Designing a nanobody against a DsbA family protein

The target, a DsbA family protein from Pseudomonadota: MDKDKNVIYVGDPMCSWCYGFANTIRGLRDLFGARVRFRLVMGGLRPDGTHIADDQYTGFLRGHWAEVGQRTGQPFRFDILKRTGWVYDTEKACRAVVAMRRIDPQAEWDYFAAAQKGFYHDNHDPNDPRSYARLAHALGVSESDFLAAYQGEDAIGETQQDFAWARQIGVSSFPTVVLQDAKGLRALTVGYRPLEILQPLMAQWLDG

The starting nanobody, numbered sequentially along the chain: EVQLVESGGGLVQAGGSLRLSCVASGITLDGNVTAWYRQPPGNERDWVATIYGDKTYYADSVKGRFTVSRDNAKNTLYLQMNSLEPEDTATYYCWDDEENIWGQGTLVTVSS

Computed backbone of the complex, before any changes:
């Protein structure tokens, strides 16, 4: 483990390209996770979003998700787009990930991936804390412990710190993967790229 | 129609073993967060074990005695229960995160 290097993934569970990126980031972690630490940072795509899902907006999302699915191979389902009234506010999903990070950091990455799938495939209401708590429970964290963390000042504050850090380093689009070493920060990718493109770049950075 | 159907429950002596099965139709378990829960008589439903991809998670009360697994070709979740104790007596439920779907349950009774 190289202690002077970090790979930092800035993403959001309700970002379609982040969901499309799920296999790439998992592949990078599988290949390089023993050599370098991977950190997950919530980017906050729409952290104060107020857009209510209506027929026009869900029609747009359907087309967009279909494109992302075609380009990435990720399986999108459209059941959530048949429901209106939910708000496209991504802070709630990000805070759920931060709450899990605070309780069980070993489950953070699995929870992030499952929360993405919950929204894009499994018809989870992104505004309902019970959906997030139920998922936490299935990963070994009681619903009451999760909800206490999710609603607590520490998780709210840490989520805002993640957002602020991403903005401070100039990350405004997701997914973004940043390489950190003694020379500073540099982008591995801004936006989706498949594993086979990023894998040799990671190896070169770690070997040199 | 989406269904989870549990089987394999029954009466067993303490120290014995059982293997529970949960057959899914209408959804594909591979890639989902899929779990076993149990409800002891007169008590609330407790989490037992989860499989998600290649990872498994266990409640402290069953670690080392129970093993969760999935057969993707049969679209079936399993729970291998060894060293059973009377406290394991419960109705066991299969759950899948997709659609928050539950099975009907299978009763396990462990006699002393």
């Amino acid at each position: 483990m190289d202690k002077d290097k970090n790979v930092i993934y800035v993403g959001d569970p309700m970002c379609s390209w982040c969901y499309g990126f799920a296999n790439t980031i998992r592949g990078l972690r599988d290949l390089f996770g023993a050599r370098v630490r991977f950190r997950l940072v919530m980017g906050g795509l729409r952290p104060d979003g107020t857009h209510i899902a209506d027929d026009q907006y869900t029609g747009f999302l359907r087309g967009h998700w279909a494109e992302v699915g075609q380009r990435t191979g990720q399986p999108f389902r459209f059941d959530i787009l048949k429901r209106t009234g939910w708000v496209y506010d991504t802070e709630k999903a990000c805070r759920a990930v931060v709450a899990m990070r605070r309780i069980d950091p070993q489950a953070e990455w699995d929870y992030f991936a499952a929360a993405q799938k919950g929204f894009y495939h499994d018809n989870h209401d992104p505004n309902d804390p019970r959906s997030y708590a139920r998922l936490a429970h299935a990963l070994g964290v009681s619903e009451s412990d999760f909800l206490a963390a999710y609603q607590g000042e520490d998780a709210i504050g840490e989520t805002q710190q993640d957002f602020a850090w991403a903005r401070q380093i100039g990350v405004s689009s997701f997914p973004t993967v940043v390489l950190q070493d003694a020379k500073g920060l540099r982008a591995l990718t801004v936006g989706y790229r498949p594993l086979e493109i990023l894998q040799p770049l990671m190896a070169q950075w770690l070997d040199g | 129609e989406v269904q989870l159907v549990e089987s394999g429950g029954g009466l067993v002596q303490a120290g014995g073993s059982l293997r529970l099965s949960c057959v899914a139709s209408g959804i594909t378990l591979d890639g989902n967060v899929t779990a076993w829960y149990r409800q002891p008589p007169g008590n609330e439903r407790d989490w037992v074990a989860t499989i998600y991809g290649d990872k498994t998670y266990y409640a402290d009360s069953v670690k080392g005695r129970f093993t969760v697994s999935r057969d993707n070709a049969k679209n079936t979740l399993y729970l291998q229960m060894n060293s059973l104790e009377p406290e394991d007596t419960a109705t066991y439920y299969c759950w899948d995160d997709e659609e928050n779907i539950w099975g009907q349950g299978t009763l396990v009774t462990v006699s002393s």

All structures and binding effects here are computed estimates that only experiments could confirm.

Round 1. The swap E98D, in CDR3, is predicted to bind far more weakly. In the starting design, Glu98 forms a salt bridge with the target's Arg77 while resting against the like-charged Asp122. The variant has no reliable pose, but a shorter acid may lose its reach to the arginine and keep the repulsion. The starting design remains the parent sequence.

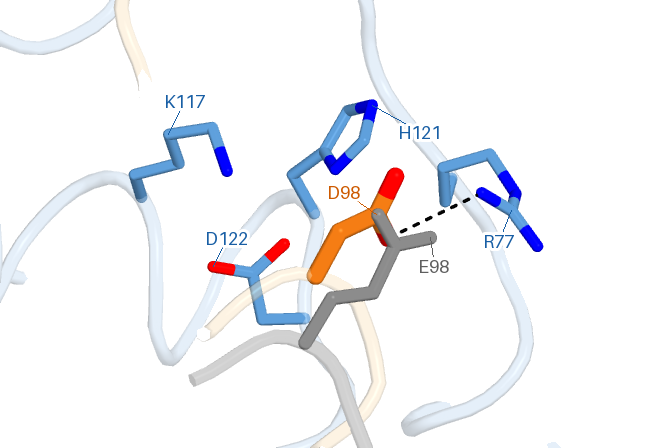
E98D, with the old side chain in gray, the new one in orange, and target residues Arg77, Lys117, His121 and Asp122 in blue. Dashes in these pictures mark polar contacts in a single prediction; some don't hold up in repeat predictions, and the text doesn't count them.

Round 2. With Y57H, in CDR2, predicted binding is greatly reduced. Tyr57 hydrogen-bonds to the target's Asp110 and lies against Leu139. Histidine is shorter and more polar, so it probably cannot do both jobs, though the variant docks too uncertainly to tell. Tyr57 stays.

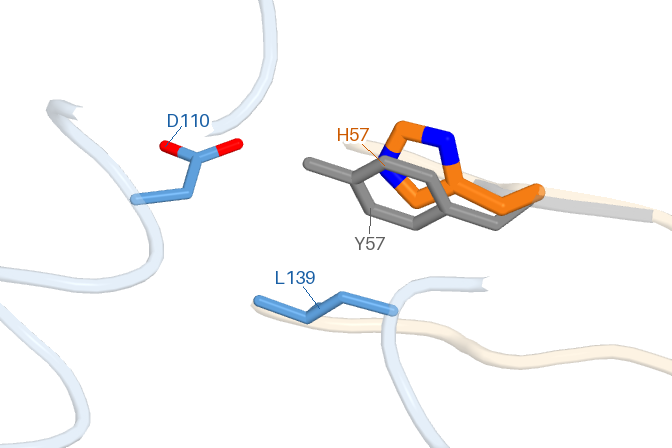
Y57H laid onto the parent's pose, beside target Asp110 and Leu139.

Round 3. E98S is predicted to bind much more tightly. Ser98 gives up the salt bridge to target Arg77, still touches Asp122, and gains a backbone hydrogen bond to His124. The binder's Glu99 also no longer crowds target Asp79, although its Lys55 stops packing against Asp110. Relief of charge repulsion in this acidic patch seems to be worth more than the salt bridge. This becomes the parent sequence.

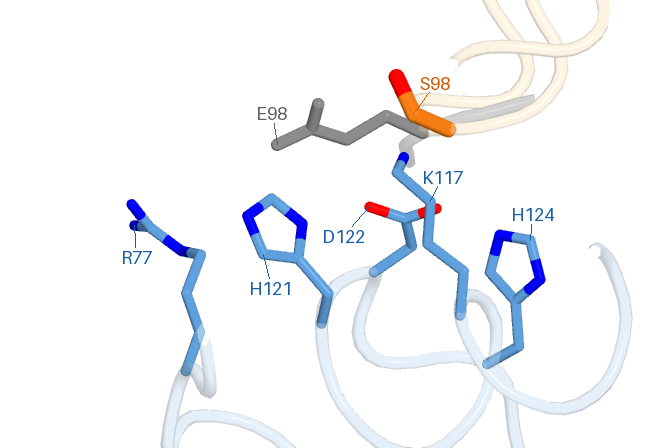
E98S among target Arg77, Lys117, His121, Asp122 and His124.

Round 4. G53D, in CDR2, is predicted to be harmful. Gly53 has no steady contact with the target, and Asp53 only grazes the target's Arg26, while binder Lys55 picks up a hydrogen bond to the backbone of target Gln106. These contacts do not explain the loss; perhaps the turn needs glycine's flexibility. The swap is dropped.

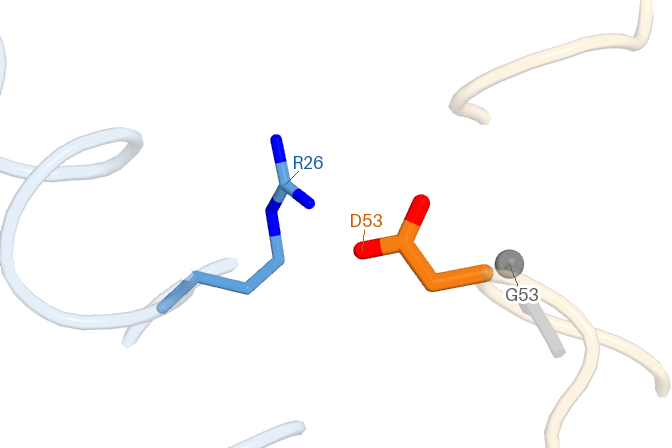
G53D near target Arg26.

Round 5. Next door, D54W is predicted to bind far more weakly. Asp54 has no lasting partner on the target, yet the tryptophan variant cannot be placed with confidence. With no lost contact to blame, one possibility is that a bulky aromatic distorts the CDR2 turn and displaces its neighbours. Asp54 is retained.

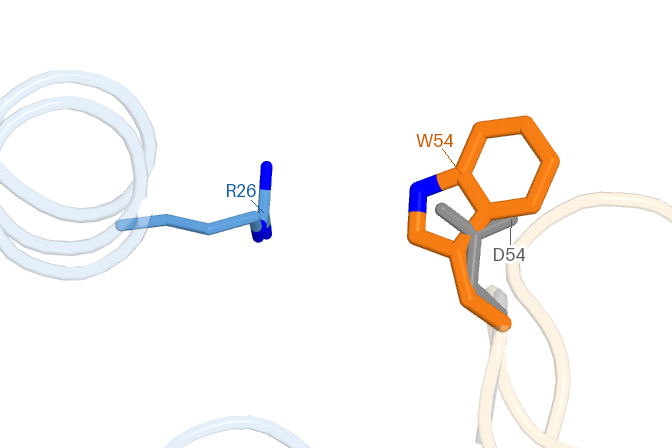
D54W near target Arg26.

Round 6. S98M sharply reduces predicted binding. Ser98 sits against target Asp122 and makes a backbone hydrogen bond to His124, whereas the methionine variant finds no convincing pose. A flexible, nonpolar side chain may be a poor match for this charged surface, having little to offer the polar groups it would cover. The parent sequence keeps its serine.

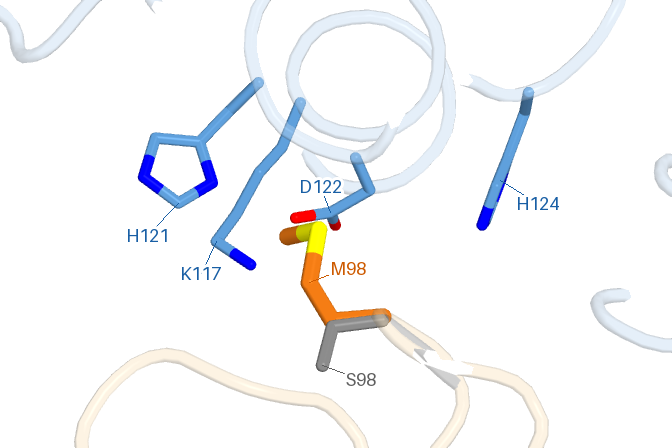
S98M laid onto the parent's pose, with target Lys117, His121, Asp122 and His124.

Round 7. D97S, in CDR3, is predicted to be helpful. Asp97 holds a negative charge close to target Asp122; Ser97 hydrogen-bonds to that residue instead and keeps the backbone bond to His124. Turning a repulsion into a hydrogen bond is the likely benefit, but the interface also shifts. Binder Gly31 gains a backbone hydrogen bond to target Lys117, and binder Lys55 and Trp95 settle against Asp110 and Arg134 respectively. Meanwhile, binder Val33 leaves Leu135, and Ser98 loses most of its contact. The swap is carried forward.

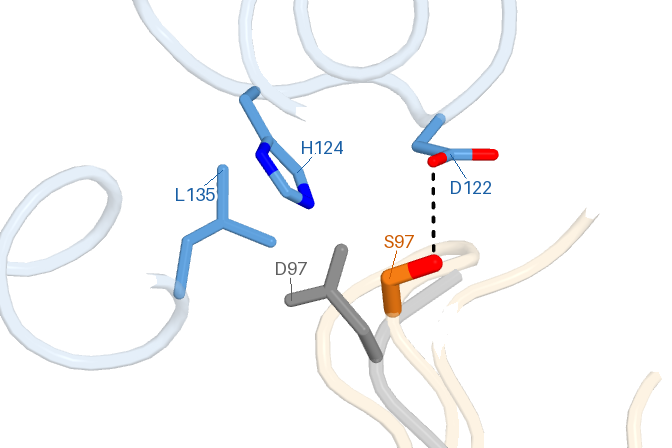
D97S with target Asp122, His124 and Leu135.

Round 8. Predicted binding is reduced by E99K. Although Glu99 is again near the target's acidic Asp79, it makes a backbone-to-backbone hydrogen bond with Asp122 and both touches and hydrogen-bonds to Asn123. Lys99 keeps none of this and ends up beside the positive Arg77. The hydrogen bonds from binder Ser97 to Asp122 and Gly31 to Lys117 go too, as does the Trp95 contact with Arg134. In this background, charge reversal appears to trade one repulsion for another and unseat the loop. The parent sequence is unchanged.

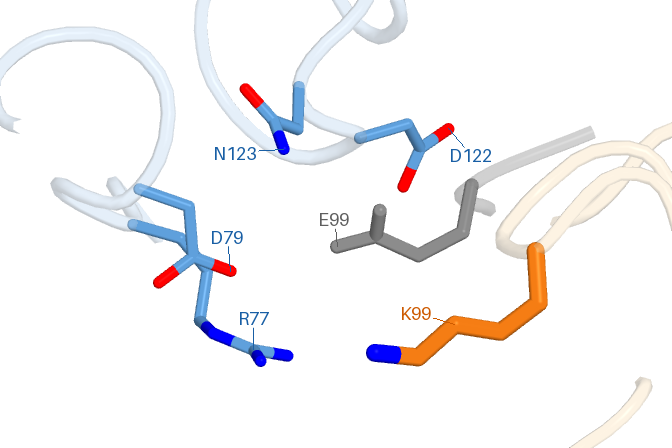
E99K with target Arg77, Asp79, Asp122 and Asn123.

Round 9. T50Y, in CDR2, is predicted to be very harmful. Thr50 fits against target Ala138, near the end of a helix, and hydrogen-bonds to its backbone. Such a close approach probably leaves no room for a tyrosine ring, and the variant yields no trustworthy complex. Thr50 stays.

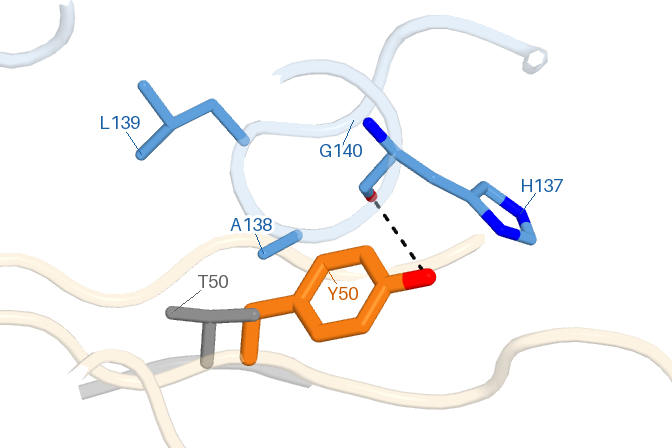
T50Y beside target His137, Ala138, Leu139 and Gly140.

Round 10. The CDR2 swap Y52D is predicted to bind much more weakly. Tyr52 lies across Asp110 and Ala114 on a target helix and hydrogen-bonds to the Ala114 backbone. The variant's placement is uncertain, but aspartate would presumably remove that packing surface and bring a negative charge up to Asp110. It is discarded.

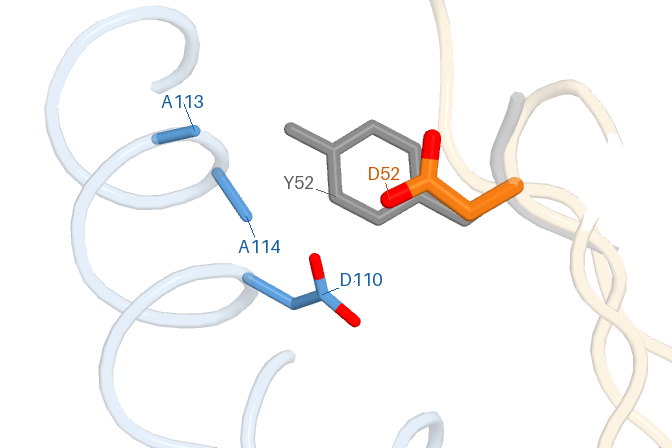
Y52D laid onto the parent's pose, with target Asp110, Ala113 and Ala114.

Round 11. At the same position, Y52M improves predicted binding. Met52 keeps the packing against target Asp110 and Ala114 and does without the hydrogen bond. Taken with the aspartate result, this suggests that the site mainly needs nonpolar cover over the helix, which a flexible methionine may supply more snugly than a rigid ring. Met52 enters the parent sequence.

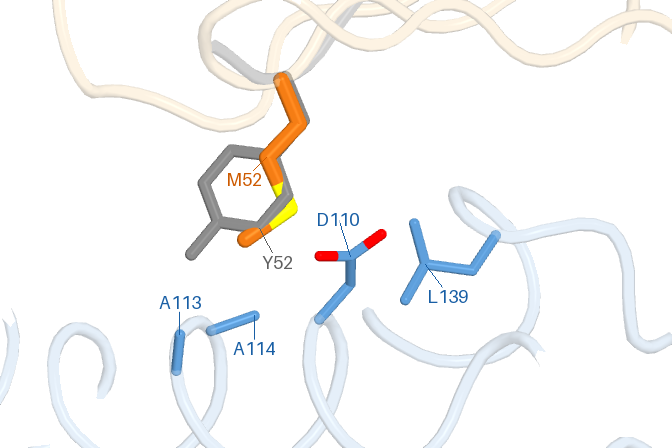
Y52M with target Asp110, Ala113, Ala114 and Leu139.

Round 12. K55S, S98Y and E99K come together, and the combination is predicted to bind more tightly. Lys55 had a salt bridge to target Asp110 but lay near the like-charged Arg29; Ser55 simply hydrogen-bonds to Asp110. Where Ser98 only brushed target Asp122, Tyr98 packs against Arg77, His121 and Asp122 and hydrogen-bonds to Arg77 and Asp79. Lys99 loses the contacts with target Asn123, but keeps the backbone bond to Asp122 and forms a salt bridge with Asp79. Binder Trp47 and Tyr57 also gain packing against Leu139 and Ala107 respectively. E99K alone was predicted to be harmful in round 8, so context seems to matter: perhaps the tyrosine occupies Arg77 and steers the lysine toward Asp79. No single swap can be given the credit, and all three are carried forward.

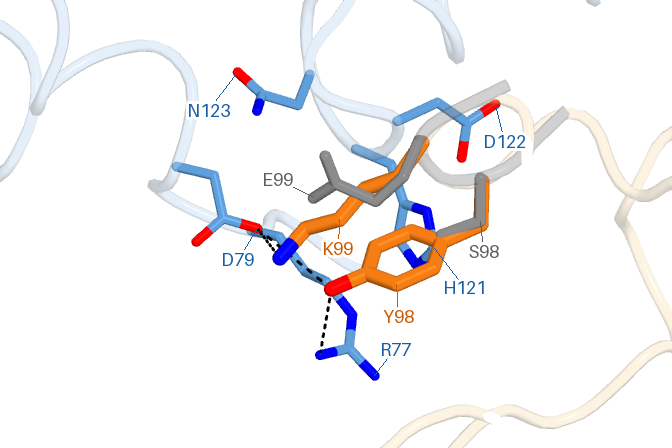
E99K and S98Y with target Arg77, Asp79, His121, Asp122 and Asn123.

Round 13. G26R, in CDR1, leaves predicted binding essentially unchanged. Glycine and arginine alike make only glancing contact with target Arg77, and binder Tyr98 loses its hydrogen bond to that residue at no evident cost. The position seems too peripheral to contribute, and the parent sequence keeps Gly26.

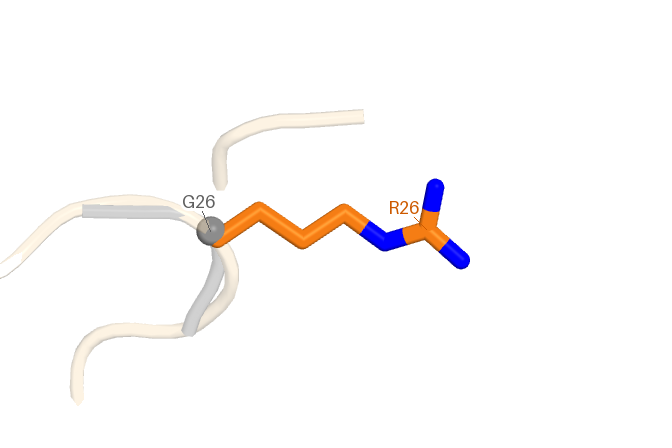
G26R, with no target residue close enough to be drawn.

Round 14. Together, M52Q, S97R and Y98F are predicted to be very harmful. No dependable pose emerges, so we can only reason from the parent sequence. Glutamine puts a polar amide where Met52 covers target Asp110, Ala113 and Ala114. Arginine adds bulk where Ser97 bonds to Asp122, and phenylalanine lacks the hydroxyl available to Tyr98 for bonding with Arg77 and Asp79. Any of these could be responsible, and none is kept.

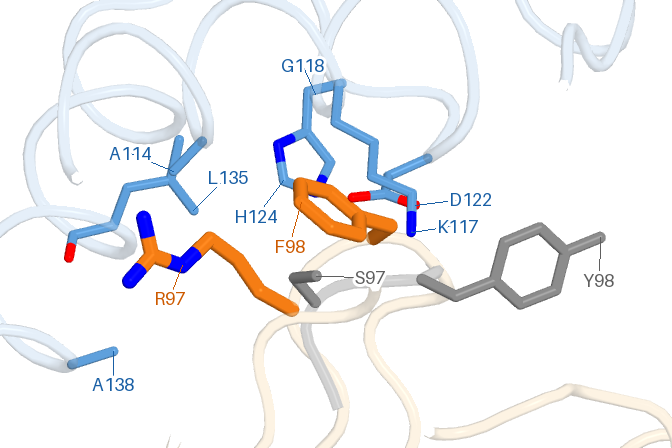
Y98F and S97R laid onto the parent's pose, with target residues including Lys117, Asp122, His124 and Leu135.

Round 15. With V33I, S55K and Y98E, predicted binding is greatly reduced. Ile33 packs against target Ala114, which valine hardly reached, and Lys55 regains its salt bridge to Asp110. Glu98 pairs with target Arg77, but sits against Asp122 again and lacks the tyrosine's contacts with Asp79 and His121. Elsewhere, the binder's Tyr37 and Trp102 gain contacts while its Gly31, Met52 and Tyr57 lose some. Round 3 makes Glu98 a plausible suspect, although this round does not isolate it. The added salt bridges do not rescue the set, which is dropped.

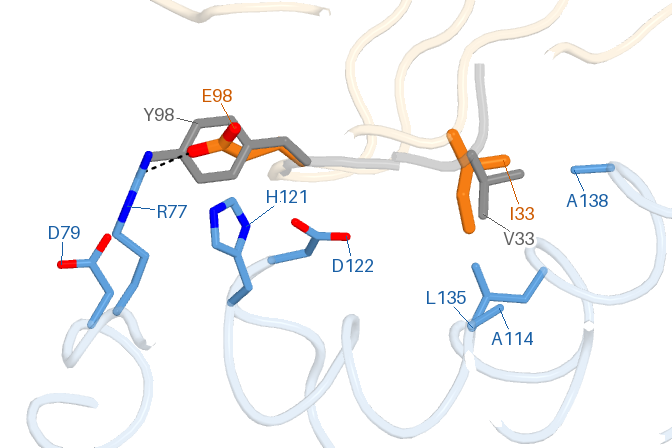
Y98E and V33I with target residues including Arg77, Asp79, Ala114 and Asp122.

Round 16. K99H is predicted to bind far more weakly. Lys99 lies against target Asp79, forms a salt bridge with it, and pairs backbone to backbone with Asp122. Histidine is shorter and mostly neutral, so it probably cannot sustain the salt bridge, though its complex is too uncertain to inspect. Lys99 stays.

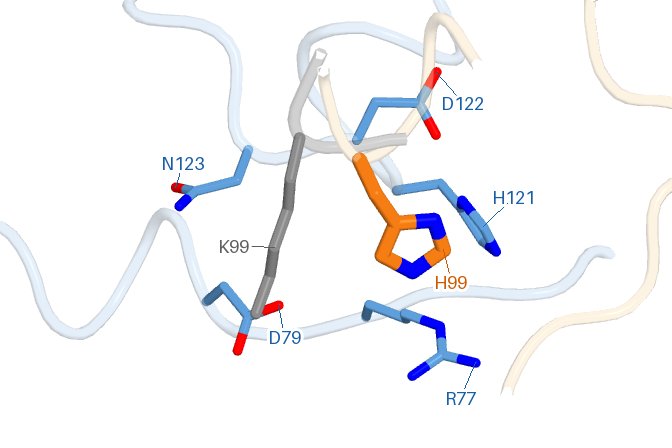
K99H laid onto the parent's pose, with target Arg77, Asp79, His121, Asp122 and Asn123.

Round 17. Y57F is predicted to be strongly harmful. Phe57 still rests on target Asp110 and Leu139, but loses the hydrogen bond to Asp110 and the contact with Ala107. The effect spreads: binder Ser55 and Tyr98 lose their hydrogen bonds to Asp110 and Arg77 respectively, and Lys99 no longer packs against Asp79. Since only a hydroxyl is removed, and histidine also fared badly here, the site appears to need both the ring and a donor at tyrosine's reach. Tyr57 is retained.

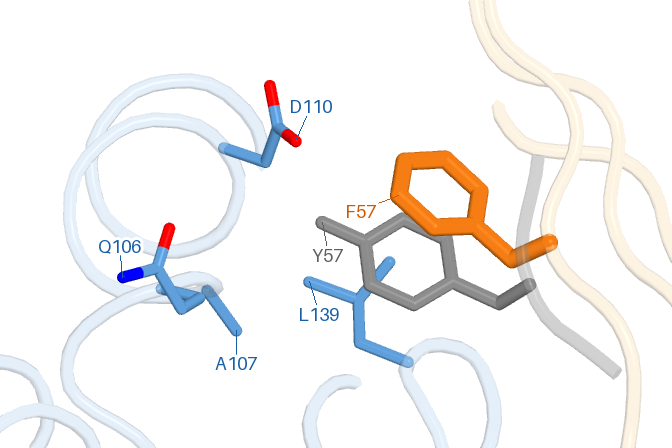
Y57F with target Gln106, Ala107, Asp110 and Leu139.

The best design is the one from round 12, which differs from the start by Y52M, K55S, D97S, E98Y and E99K. It is predicted to bind much more tightly than the starting nanobody, with a confidently modelled interface.

Its sequence: EVQLVESGGGLVQAGGSLRLSCVASGITLDGNVTAWYRQPPGNERDWVATIMGDSTYYADSVKGRFTVSRDNAKNTLYLQMNSLEPEDTATYYCWDSYKNIWGQGTLVTVSS

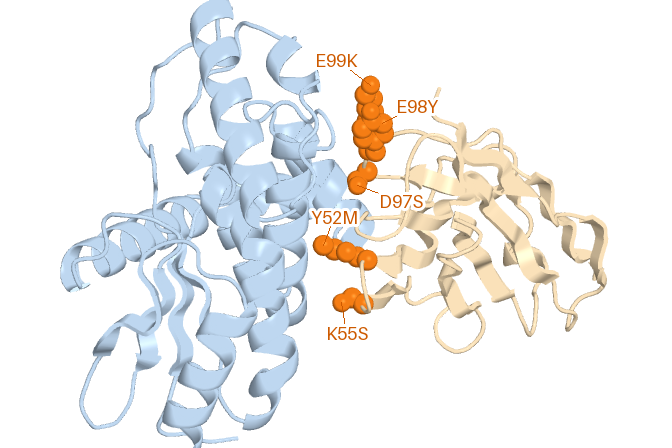
The whole final complex, with the target in pale blue, the binder in pale orange, and the side chains that differ from the start as orange spheres.

What the predictions favor against this target is, first, a CDR3 suited to the acidic patch at Asp79 and Asp122. Binder position 97 does best with a small, neutral hydrogen-bonding side chain. At 98, serine is much preferred to glutamate or methionine, and aspartate is poorer than glutamate. The best design has Tyr98 spread across the patch and Lys99 reaching target Asp79, a pairing whose gain was seen only together with Ser55. Lysine at 99 is unfavorable in the earlier background with Ser98, and histidine is no substitute for it beside Tyr98.

Along the target helix from Ala107 to Lys117, the predictions favor a nonpolar side chain such as methionine at binder position 52, and tyrosine, hydroxyl included, at 57. Binder Ser55 joins Tyr57 in bonding to target Asp110, while CDR1's Gly31 and Asn32 hold Lys117. Around target Ala138, they favor the compact Thr50 over tyrosine. The binder's Tyr37, Trp47, Trp95 and Asn100 complete the packing on that stretch, but were never varied.

The things to avoid are acids facing the target's acids, even when they offer a salt bridge to Arg77, and bulk at binder position 50. The CDR2 turn at Gly53 and Asp54 also deserves caution, since swaps there reduce predicted binding even though neither residue steadily touches the target.